# Self-Study: A Nanobody Against a Bacillota HTH Domain

The target is an HTH domain-containing protein from Bacillota, and the binder is a nanobody (VHH).

Target sequence: MISLTKRQMDILKQLLGQADYINVKQLAELYEVSERTIRYDLDFIESFLKEYDVTLIRKPGKGIYVRVK

Starting binder sequence: QVQLQESGGGLVMTGGSLRLSCAVSGRTAGILAMAWFRQAPGKEREFVSGMSFLDGTTYSADSVKDRFTISRDKTKNTVYLQMNSLKPEDTAVYYCAAKRLGFVDSPESFNSADYWGQGTQVTVSS

Structure prediction before any mutation:
């Protein structure tokens, strides 16, 4: 069972609530952490989402979003 | 695709209890929330109780919040509605609903559920 931190869950909820891509830089600014920290958060979120067969997509130059595959 | 199968309905006396079950089968990928709705004869379908699978948060209509509890058995792919202290006003067909992707933050979030069951009758007699 994978548990997410509060920040990680908040990021996931934001991804689920957005129609468009979310930028890593914007997340780092919002949560006042480094982009590297956000990328680590996304790794845990990605692992969590596998349980639900949801894929985290990372598009260079655009950002991130989720989809069912 | 996805099939929702309700069970556990029936006839019960005022003050009694029932537990409804909703079994989810098929391609369940991306289902992140489920809810119960009900519809009494001559009335609009109304939200009863729902759950986000992401954080376990539950939502309930004011009319049932002290009496009905939604829960989940992840290992059986099943959601339950425990109904206590039943009243004649609770008489209705109860529907299970499931929502793929998307953030749920209110009972209204469930109105756009992607999958619906066929319903199970609950009748509460005096």
């Amino acid at each position: 069972m994978i548990s997410l931190t509060k920040r990680q869950m908040d990021i996931l909820k934001q991804l689920l609530g957005q129609a468009d891509y979310i930028n890593v830089k914007q997340l780092a600014e919002l949560y006042e952490v480094s982009e590297r920290t956000i990328r680590y958060d996304l790794d845990f979120i990605e692992s969590f989402l596998k349980e639900y067969d949801v894929t985290l997509i990372r598009k260079p130059g655009k950002g991130i979003y989720v989809r069912v595959k | 695709q996805v099939q929702l199968q309700e069970s556990g309905g029936g006839l019960v006396m005022t003050g009694g209890s029932l537990r409804l079950s909703c079994a989810v089968s098929g391609r369940t990928a991306g289902i992140l929330a489920m809810a119960w709705f009900r519809q009494a004869p001559g009335k609009e379908r109304e939200f009863v109780s729902g759950m986000s699978f992401l954080d376990g948060t539950t939502y309930s209509a004011d009319s049932v919040k002290d009496r009905f509890t939604i829960s989940r058995d992840k290992t059986k792919n099943t959601v339950y509605l425990q109904m206590n202290s039943l009243k004649p006003e609770d008489t209705a067909v109860y529907y299970c609903a499931a929502k793929r992707l998307g953030f749920v933050d209110s009972p209204e979030s469930f109105n756009s559920a992607d999958y619906w069951g066929q319903g199970t009758q609950v009748t509460v007699s005096s």

Both chains are numbered sequentially as shown, not by an antibody scheme. Every structure and every outcome here comes from a computer model's prediction; no assay has measured binding.

## The site

The target offers a mostly greasy surface edged with charge. Its helices supply Met9, Leu12, Lys13, Leu16, Phe48, Glu51 and Tyr52; its loops add Met1, Asp53, Val54 and Val68. On the starting binder, CDR1 lies near Tyr52 and Asp53, CDR2 reaches Leu12, Lys13 and Phe48, and CDR3 covers Lys13, Leu16, Val54 and Val68. Framework Lys74 pairs with the target's Glu51. The starting binder is the first baseline.

## The Tyr52 and Asp53 edge

Q: Round 1 combines Ala29Tyr, Phe53Tyr and Gly102Asp. In the baseline, Ala29 rests against the target's Asp53, Phe53 makes a backbone hydrogen bond to Tyr52, and Gly102 only grazes Leu16. Label the variant as gain, loss or neutral with respect to binding.

A: Loss, by prediction; the baseline stands. The model settles on no reliable placement, so no new contacts can be read. Tyr29 is far bulkier than alanine and may crowd Asp53, but the three mutations can't be separated.

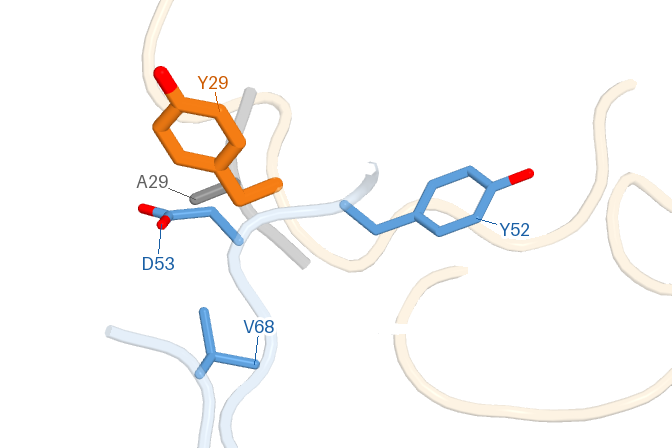
Close-up of Ala29Tyr near target residues Tyr52, Asp53 and Val68, with the old side chain gray, the new one orange and the target blue. Each close-up shows one of several predicted models, with close polar atoms joined by dashes; a bond that most other predictions lack is treated as absent in the text.

Q: Round 2 pairs Gly30Trp with Leu32Ile. Gly30 shares a backbone-to-backbone hydrogen bond with the target's Tyr52, and Leu32 nestles against Leu16 and Tyr52. Does this variant enhance binding of the binder to the target?

A: No, it is predicted to reduce binding, and the baseline is kept. The variant's pose is too uncertain to show contacts. A likely factor is size: tryptophan puts a large ring where glycine has no side chain. Ile32 may also contribute.

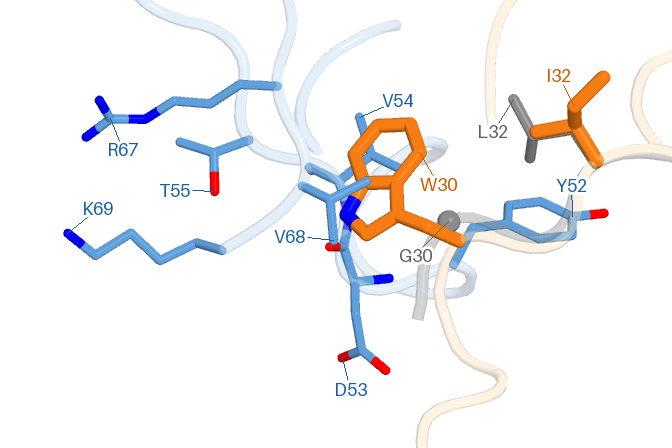
Gly30Trp and Leu32Ile laid onto the earlier design's pose, near target residues Tyr52, Asp53 and Val54.

## The helix face under CDR2 and CDR3

Q: Round 3 brings Leu54Ala, Leu101Phe and Phe103His. Leu54 sits on the target's Leu12 and Phe48; Leu101 covers Val54, Arg67 and Val68; Phe103 lies over Lys13 and Leu16. Do these mutations strengthen or weaken the complex with the target?

A: They weaken it, the model predicts, so the baseline is unchanged. No dependable pose emerges. Alanine is probably too small to fill leucine's place against Leu12 and Phe48, though the other two changes may share the blame.

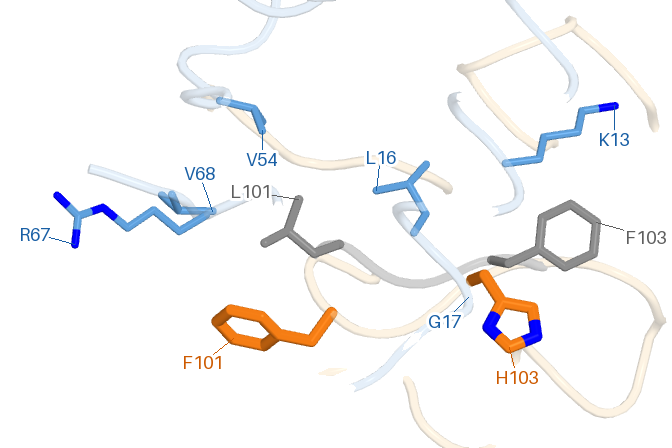
Leu101Phe and Phe103His laid onto the earlier design's pose, near target residues Lys13, Leu16, Val54 and Val68.

Q: Round 4 tries Leu32Gly, Arg100Lys and Phe103Tyr. Leu32 touches the target's Leu16 and Tyr52, Arg100 lies on Val68, and Phe103 covers Lys13 and Leu16. Do the mutations leave binding intact?

A: Yes, predicted binding is essentially untouched, and the baseline stays as it was. Gly32 now only brushes Tyr52, Lys100 keeps Val68, and Tyr103 shifts to Gly17. Elsewhere, the binder's Arg27 gains a salt bridge with Asp53 and Leu101 reaches Leu16 and Tyr52, while Ala29 leaves Asp53, Phe53 loses its hydrogen bond and Leu101 leaves Arg67. The gains may roughly offset the losses.

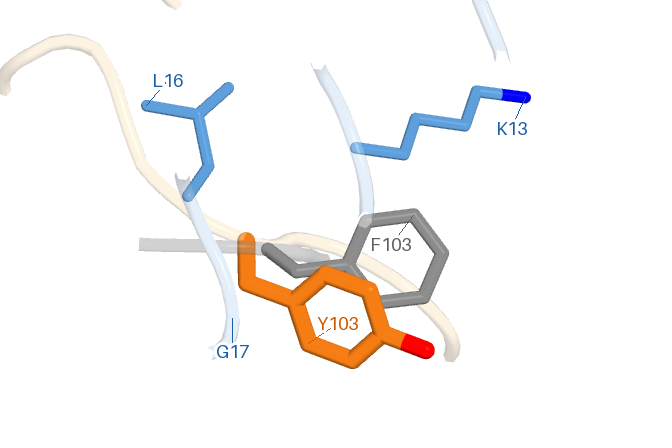
Close-up of Phe103Tyr near target residues Lys13, Leu16 and Gly17.

Q: Round 5 joins Leu54Arg to Gly102Arg. Leu54 rests on the target's Leu12 and Phe48, while Gly102 makes only slight contact with Leu16. Gain, loss or neutral?

A: Loss, as predicted by the model; the baseline remains. The new side chains can't be placed with confidence. A charged arginine suits the greasy Leu12 and Phe48 poorly, which may explain the result, though Arg102 is a second suspect.

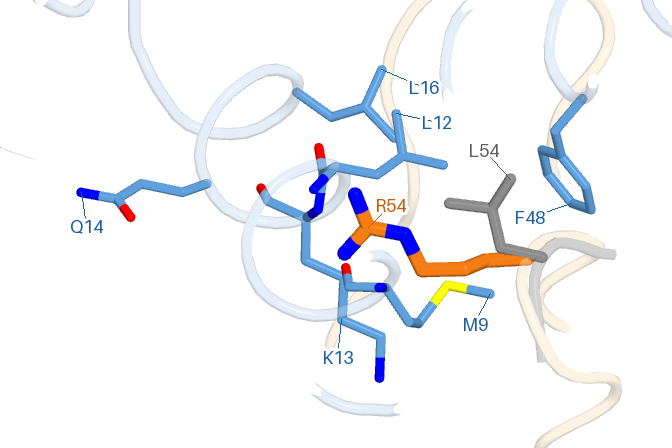
Leu54Arg laid onto the earlier design's pose, near target residues Leu12, Lys13, Leu16 and Phe48.

Q: Round 6 carries Gly30Glu, Leu54Ala and Leu101Arg. Gly30 holds its backbone hydrogen bond with the target's Tyr52, Leu54 packs against Leu12 and Phe48, and Leu101 against Val54, Arg67 and Val68. Does the variant enhance binding?

A: No, the prediction is reduced binding, and the baseline holds. Its contacts can't be read reliably. Arg101 probably fits badly, placing a positive charge among valines and near the target's own Arg67, but no single mutation is isolated.

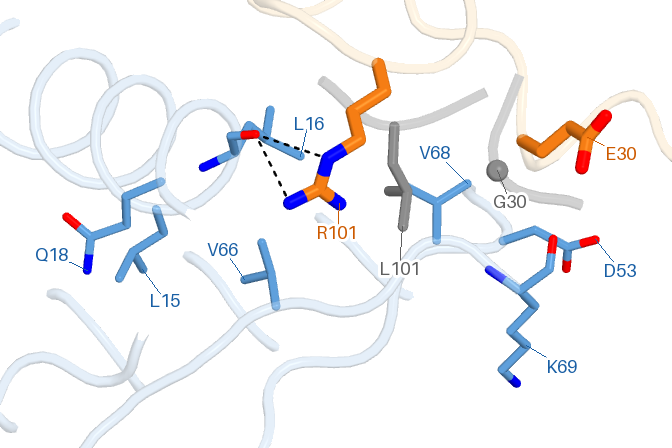
Close-up of Leu101Arg and Gly30Glu near target residues Leu16, Asp53 and Val68.

Q: Round 7 introduces Phe53Trp, Leu101Phe and Phe103Val. Phe53 bonds to the target's Tyr52 through its backbone, Leu101 meets Val54, Arg67 and Val68, and Phe103 meets Lys13 and Leu16. Is the complex strengthened or weakened?

A: Weakened, according to the prediction; the baseline doesn't move. The model offers no trustworthy interface. Valine is much smaller than phenylalanine and likely covers less of Lys13 and Leu16, though the other changes could matter as much.

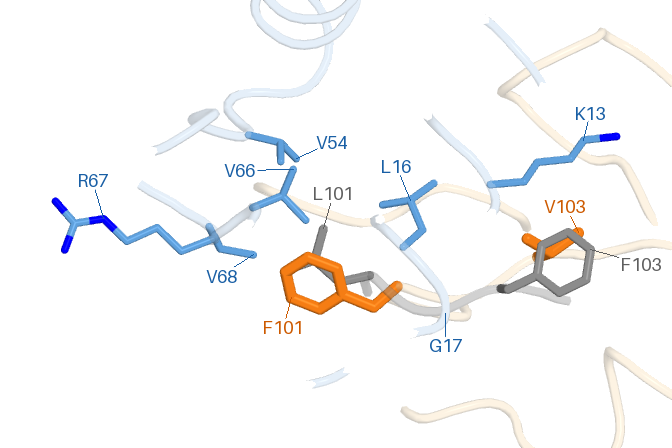
Close-up of Leu101Phe and Phe103Val near target residues Lys13, Leu16, Val54 and Val68.

Q: Round 8 makes Leu32Tyr and Phe103Leu. Leu32 contacts the target's Leu16 and Tyr52; Phe103 contacts Lys13 and Leu16. Do they leave binding intact?

A: No, they are predicted to impair it, and the baseline is retained. No clear pose is available. Leu103 lacks the broad aromatic ring of phenylalanine, a plausible weakness beside Lys13 and Leu16, but Tyr32 arrives at the same time.

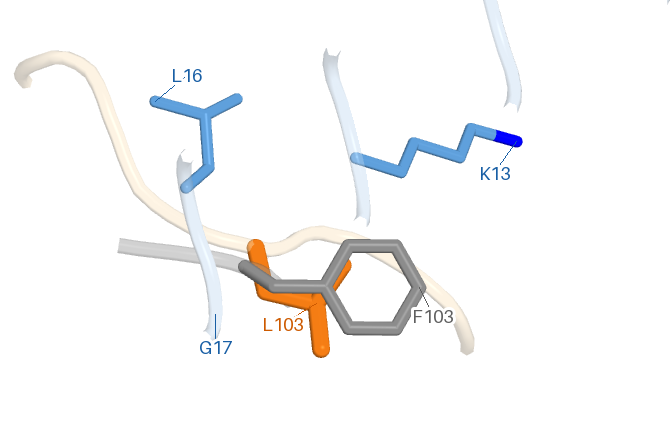
Close-up of Phe103Leu near target residues Lys13, Leu16 and Gly17.

## Tyr52 and its neighbors

Q: Round 9 combines Gly30Val and Phe53Leu. Both old residues hydrogen-bond to the target's Tyr52 through their backbones. How would you label the variant: gain, loss or neutral?

A: Loss, in the model's prediction, with the baseline unchanged. The new contacts are unresolved. Valine adds bulk where glycine has none, so crowding near Tyr52 is a reasonable guess, though Leu53 can't be cleared.

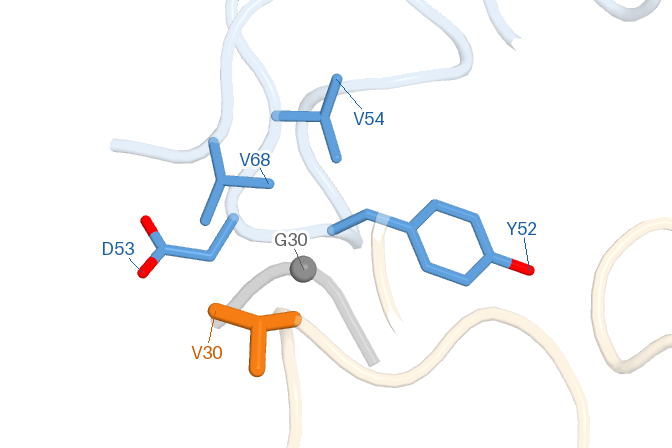
Close-up of Gly30Val near target residues Tyr52, Asp53, Val54 and Val68.

Q: Round 10 sets Leu32Trp beside Phe103Glu. Leu32 lies against the target's Leu16 and Tyr52, and Phe103 against Lys13 and Leu16. Does this enhance binding?

A: No, binding is predicted to fall, and the baseline carries on. The pose is unclear. Glu103 could attract Lys13, but a charged side chain is a poor partner for greasy Leu16, which may outweigh that. Trp32 may also be at fault.

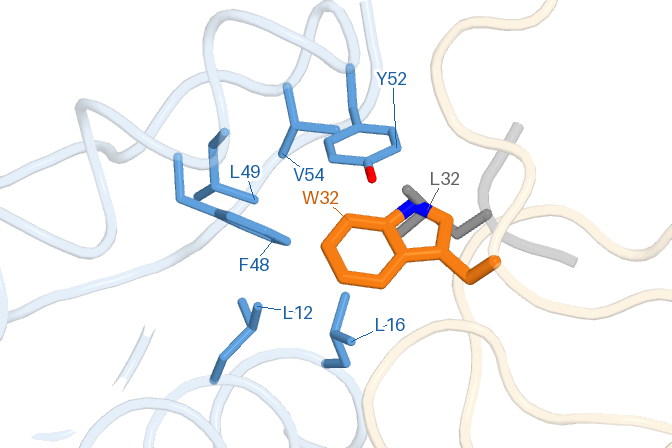
Close-up of Leu32Trp near target residues Leu12, Leu16, Phe48 and Tyr52.

## The Leu12 and Phe48 patch

Q: Round 11 makes Leu54Ile and Gly102Thr. Leu54 sits on the target's Leu12 and Phe48; Gly102 just grazes Leu16. Does the pair strengthen or weaken the complex?

A: It strengthens it, by prediction, and both mutations enter the new baseline. Ile54 keeps Leu12 and Phe48 and adds Leu16, while Thr102 still only skims Leu16. The extra greasy contact may help, but the two mutations aren't tested apart.

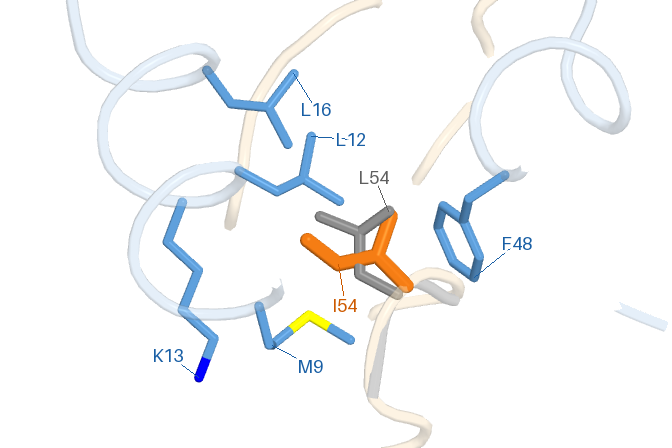
Close-up of Leu54Ile near target residues Leu12, Leu16 and Phe48.

Q: Round 12 takes that baseline and applies Ala29Ser, Ile54Leu and Thr102Gly, the last two restoring the starting residues. Ala29 touches the target's Asp53, Ile54 touches Leu12, Leu16 and Phe48, and Thr102 grazes Leu16. Is binding left intact?

A: No, the model predicts impaired binding, so Ile54 and Thr102 stay in the baseline. Yet Ser29 keeps Asp53 and adds a hydrogen bond to it, Leu54 holds the same three residues, and Gly102 still grazes Leu16. These contacts don't explain the drop.

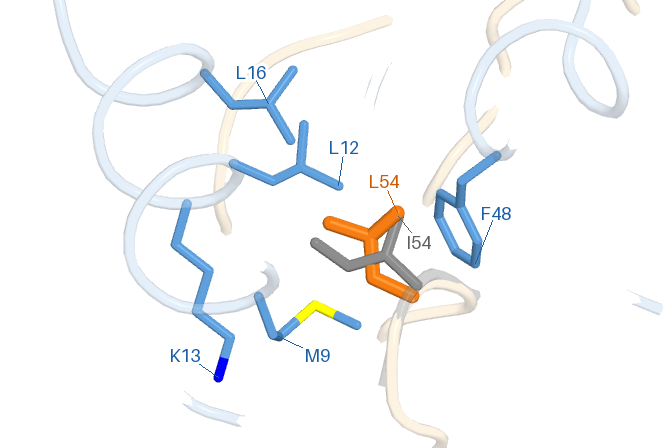
Close-up of Ile54Leu near target residues Leu12, Leu16 and Phe48.

## Lys13, Leu16 and Tyr52

Q: Round 13 applies Gly30Thr, Asp55Gly and Phe103Tyr. Gly30 has its backbone hydrogen bond with the target's Tyr52, Asp55 a salt bridge with Lys13, and Phe103 contact with Lys13 and Leu16. Gain, loss or neutral?

A: Loss, and a large one by prediction; the baseline stays. No reliable contacts emerge. Gly55 cannot replace the negative charge facing Lys13, a likely contributor, although Thr30 and Tyr103 change too.

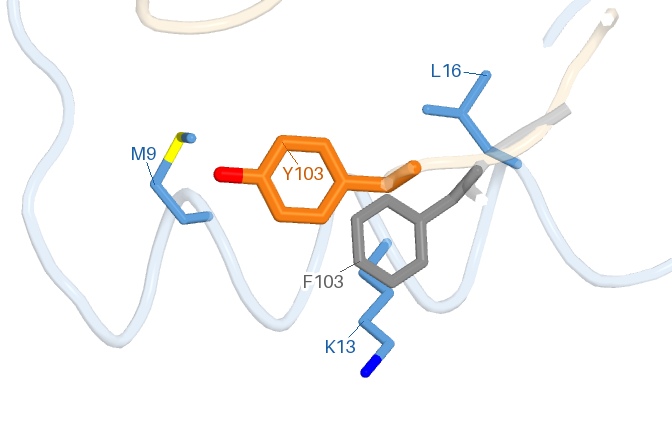
Close-up of Phe103Tyr near target residues Met9, Lys13 and Leu16.

Q: Round 14 uses Leu32Ile, Asp55Val and Leu101His. Leu32 meets the target's Leu16 and Tyr52, Asp55 pairs with Lys13, and Leu101 covers Val54, Arg67 and Val68. Does the variant enhance binding?

A: No, it is predicted to reduce binding greatly, and the baseline survives. The model can't place it convincingly. Uncharged Val55 can't form the salt bridge with Lys13, a probable part of the problem, but the effects remain mixed.

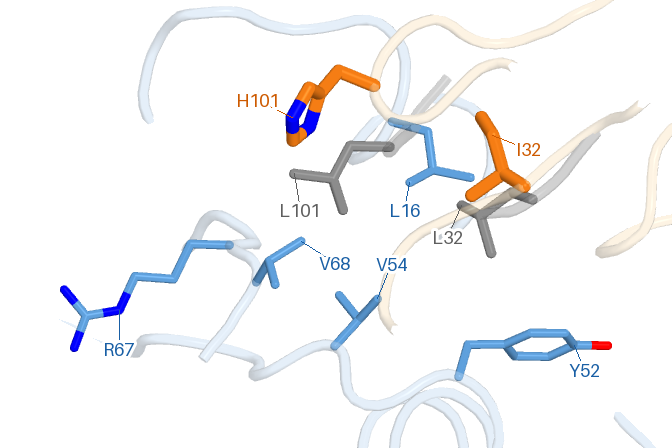
Leu101His and Leu32Ile laid onto the earlier design's pose, near target residues Leu16, Tyr52, Val54 and Val68.

Q: Round 15 tests Gly30Asn, Leu32Ile and Ile54Leu. Gly30 bonds to the target's Tyr52 backbone to backbone, Leu32 touches Leu16 and Tyr52, and Ile54 touches Leu12, Leu16 and Phe48. Stronger or weaker?

A: Much weaker, the model predicts, and the baseline is kept. Contacts are again unresolved. Asn30 adds a side chain where glycine has none, which may crowd Tyr52, but the trio doesn't isolate it.

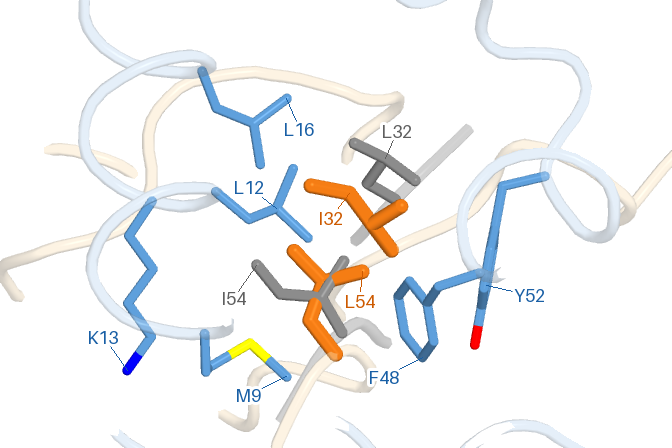
Close-up of Ile54Leu and Leu32Ile near target residues Leu12, Leu16, Phe48 and Tyr52.

## CDR2, CDR3 and the helix face

Q: Round 16 brings Ser52Asn, Ile54Leu and Ser109Gln. Ser52 and Ser109 have no steady contact with the target; Ile54 covers Leu12, Leu16 and Phe48. Do the mutations leave binding intact?

A: Yes, and they are predicted to improve it greatly; all three join the baseline, alongside Thr102. Leu54 now meets Leu12, Phe48 and Tyr52, while Asn52 and Gln109 still lack steady contact. Phe103 gains Met9, Leu101 leaves Arg67, and the binder's Asp105 replaces Asp55 as Lys13's salt-bridge partner. These shifts may help, but they don't fully explain so large a gain.

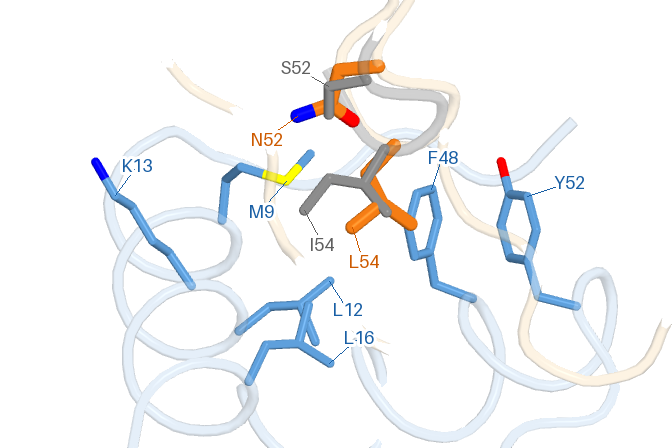
Close-up of Ile54Leu and Ser52Asn near target residues Leu12, Leu16, Phe48 and Tyr52.

Q: Round 17 adds Leu54Phe and Arg100Lys. Leu54 contacts the target's Leu12, Phe48 and Tyr52, and Arg100 contacts Val68. What is the label: gain, loss or neutral?

A: Loss, predicted to be large; the baseline stands. The pose is not dependable. Phe54 is bulkier than leucine and may not fit this patch. Lys100 was tolerated in round 4, though in another background.

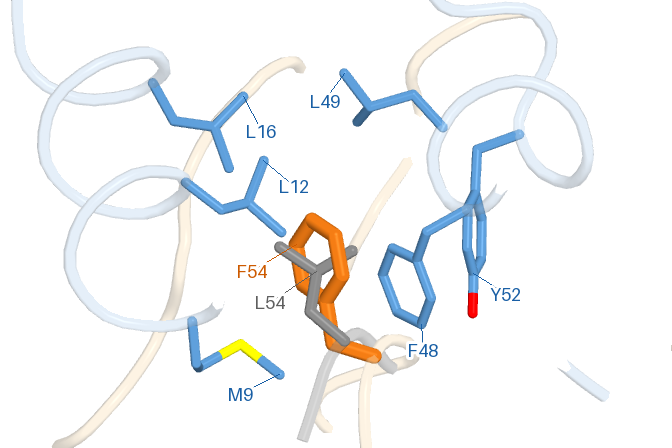
Close-up of Leu54Phe near target residues Leu12, Leu16, Phe48 and Tyr52.

## The finished interface

The overall best is the round 16 design. It differs from the start by Ser52Asn, Gly102Thr and Ser109Gln, with Leu54 back in place. Its interface is modelled with moderate confidence.

Final binder sequence: QVQLQESGGGLVMTGGSLRLSCAVSGRTAGILAMAWFRQAPGKEREFVSGMNFLDGTTYSADSVKDRFTISRDKTKNTVYLQMNSLKPEDTAVYYCAAKRLTFVDSPEQFNSADYWGQGTQVTVSS

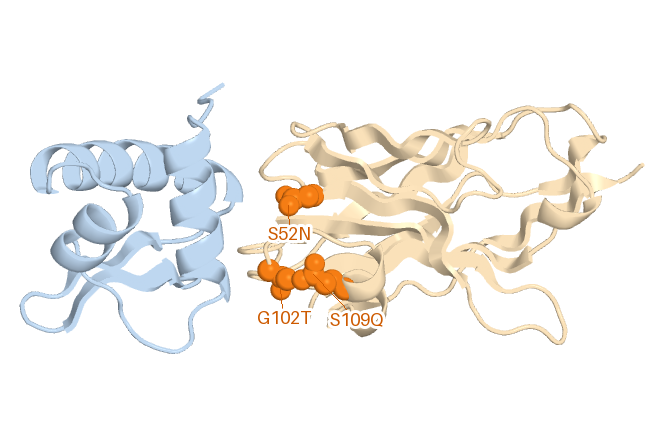
The whole final complex, with the target pale blue, the binder pale orange, and side chains that differ from the start as orange spheres.

## What this target wants from a binder

For the patch formed by the target's Leu12 and Phe48, the predictions favor a mid-sized greasy residue at binder position 54. Leucine and isoleucine both appear in improved designs; alanine, arginine and phenylalanine appear only in losing ones.

Beside Tyr52, they favor glycine at position 30: all five replacements sit in losing rounds, though never alone. Leucine at 32 is the safer choice, yet glycine there held level once. Phe53 and a small Ala29 are also best left alone.

Over Lys13 and Leu16, a broad aromatic at 103 looks best. Phenylalanine is preferred, and tyrosine held level in one of two rounds. Leucine at 101 suits Val54 and Val68, while phenylalanine, arginine and histidine there all accompany losses.

Lys13 also seems to want an acidic partner, from Asp55 or Asp105. Lys74 offers the opposite charge to Glu51, but no round tests it. The main things to avoid are side chains at 30, charge or excess bulk at 54, and loss of the acid at 55. Because most mutations came in groups, these remain leanings rather than rules.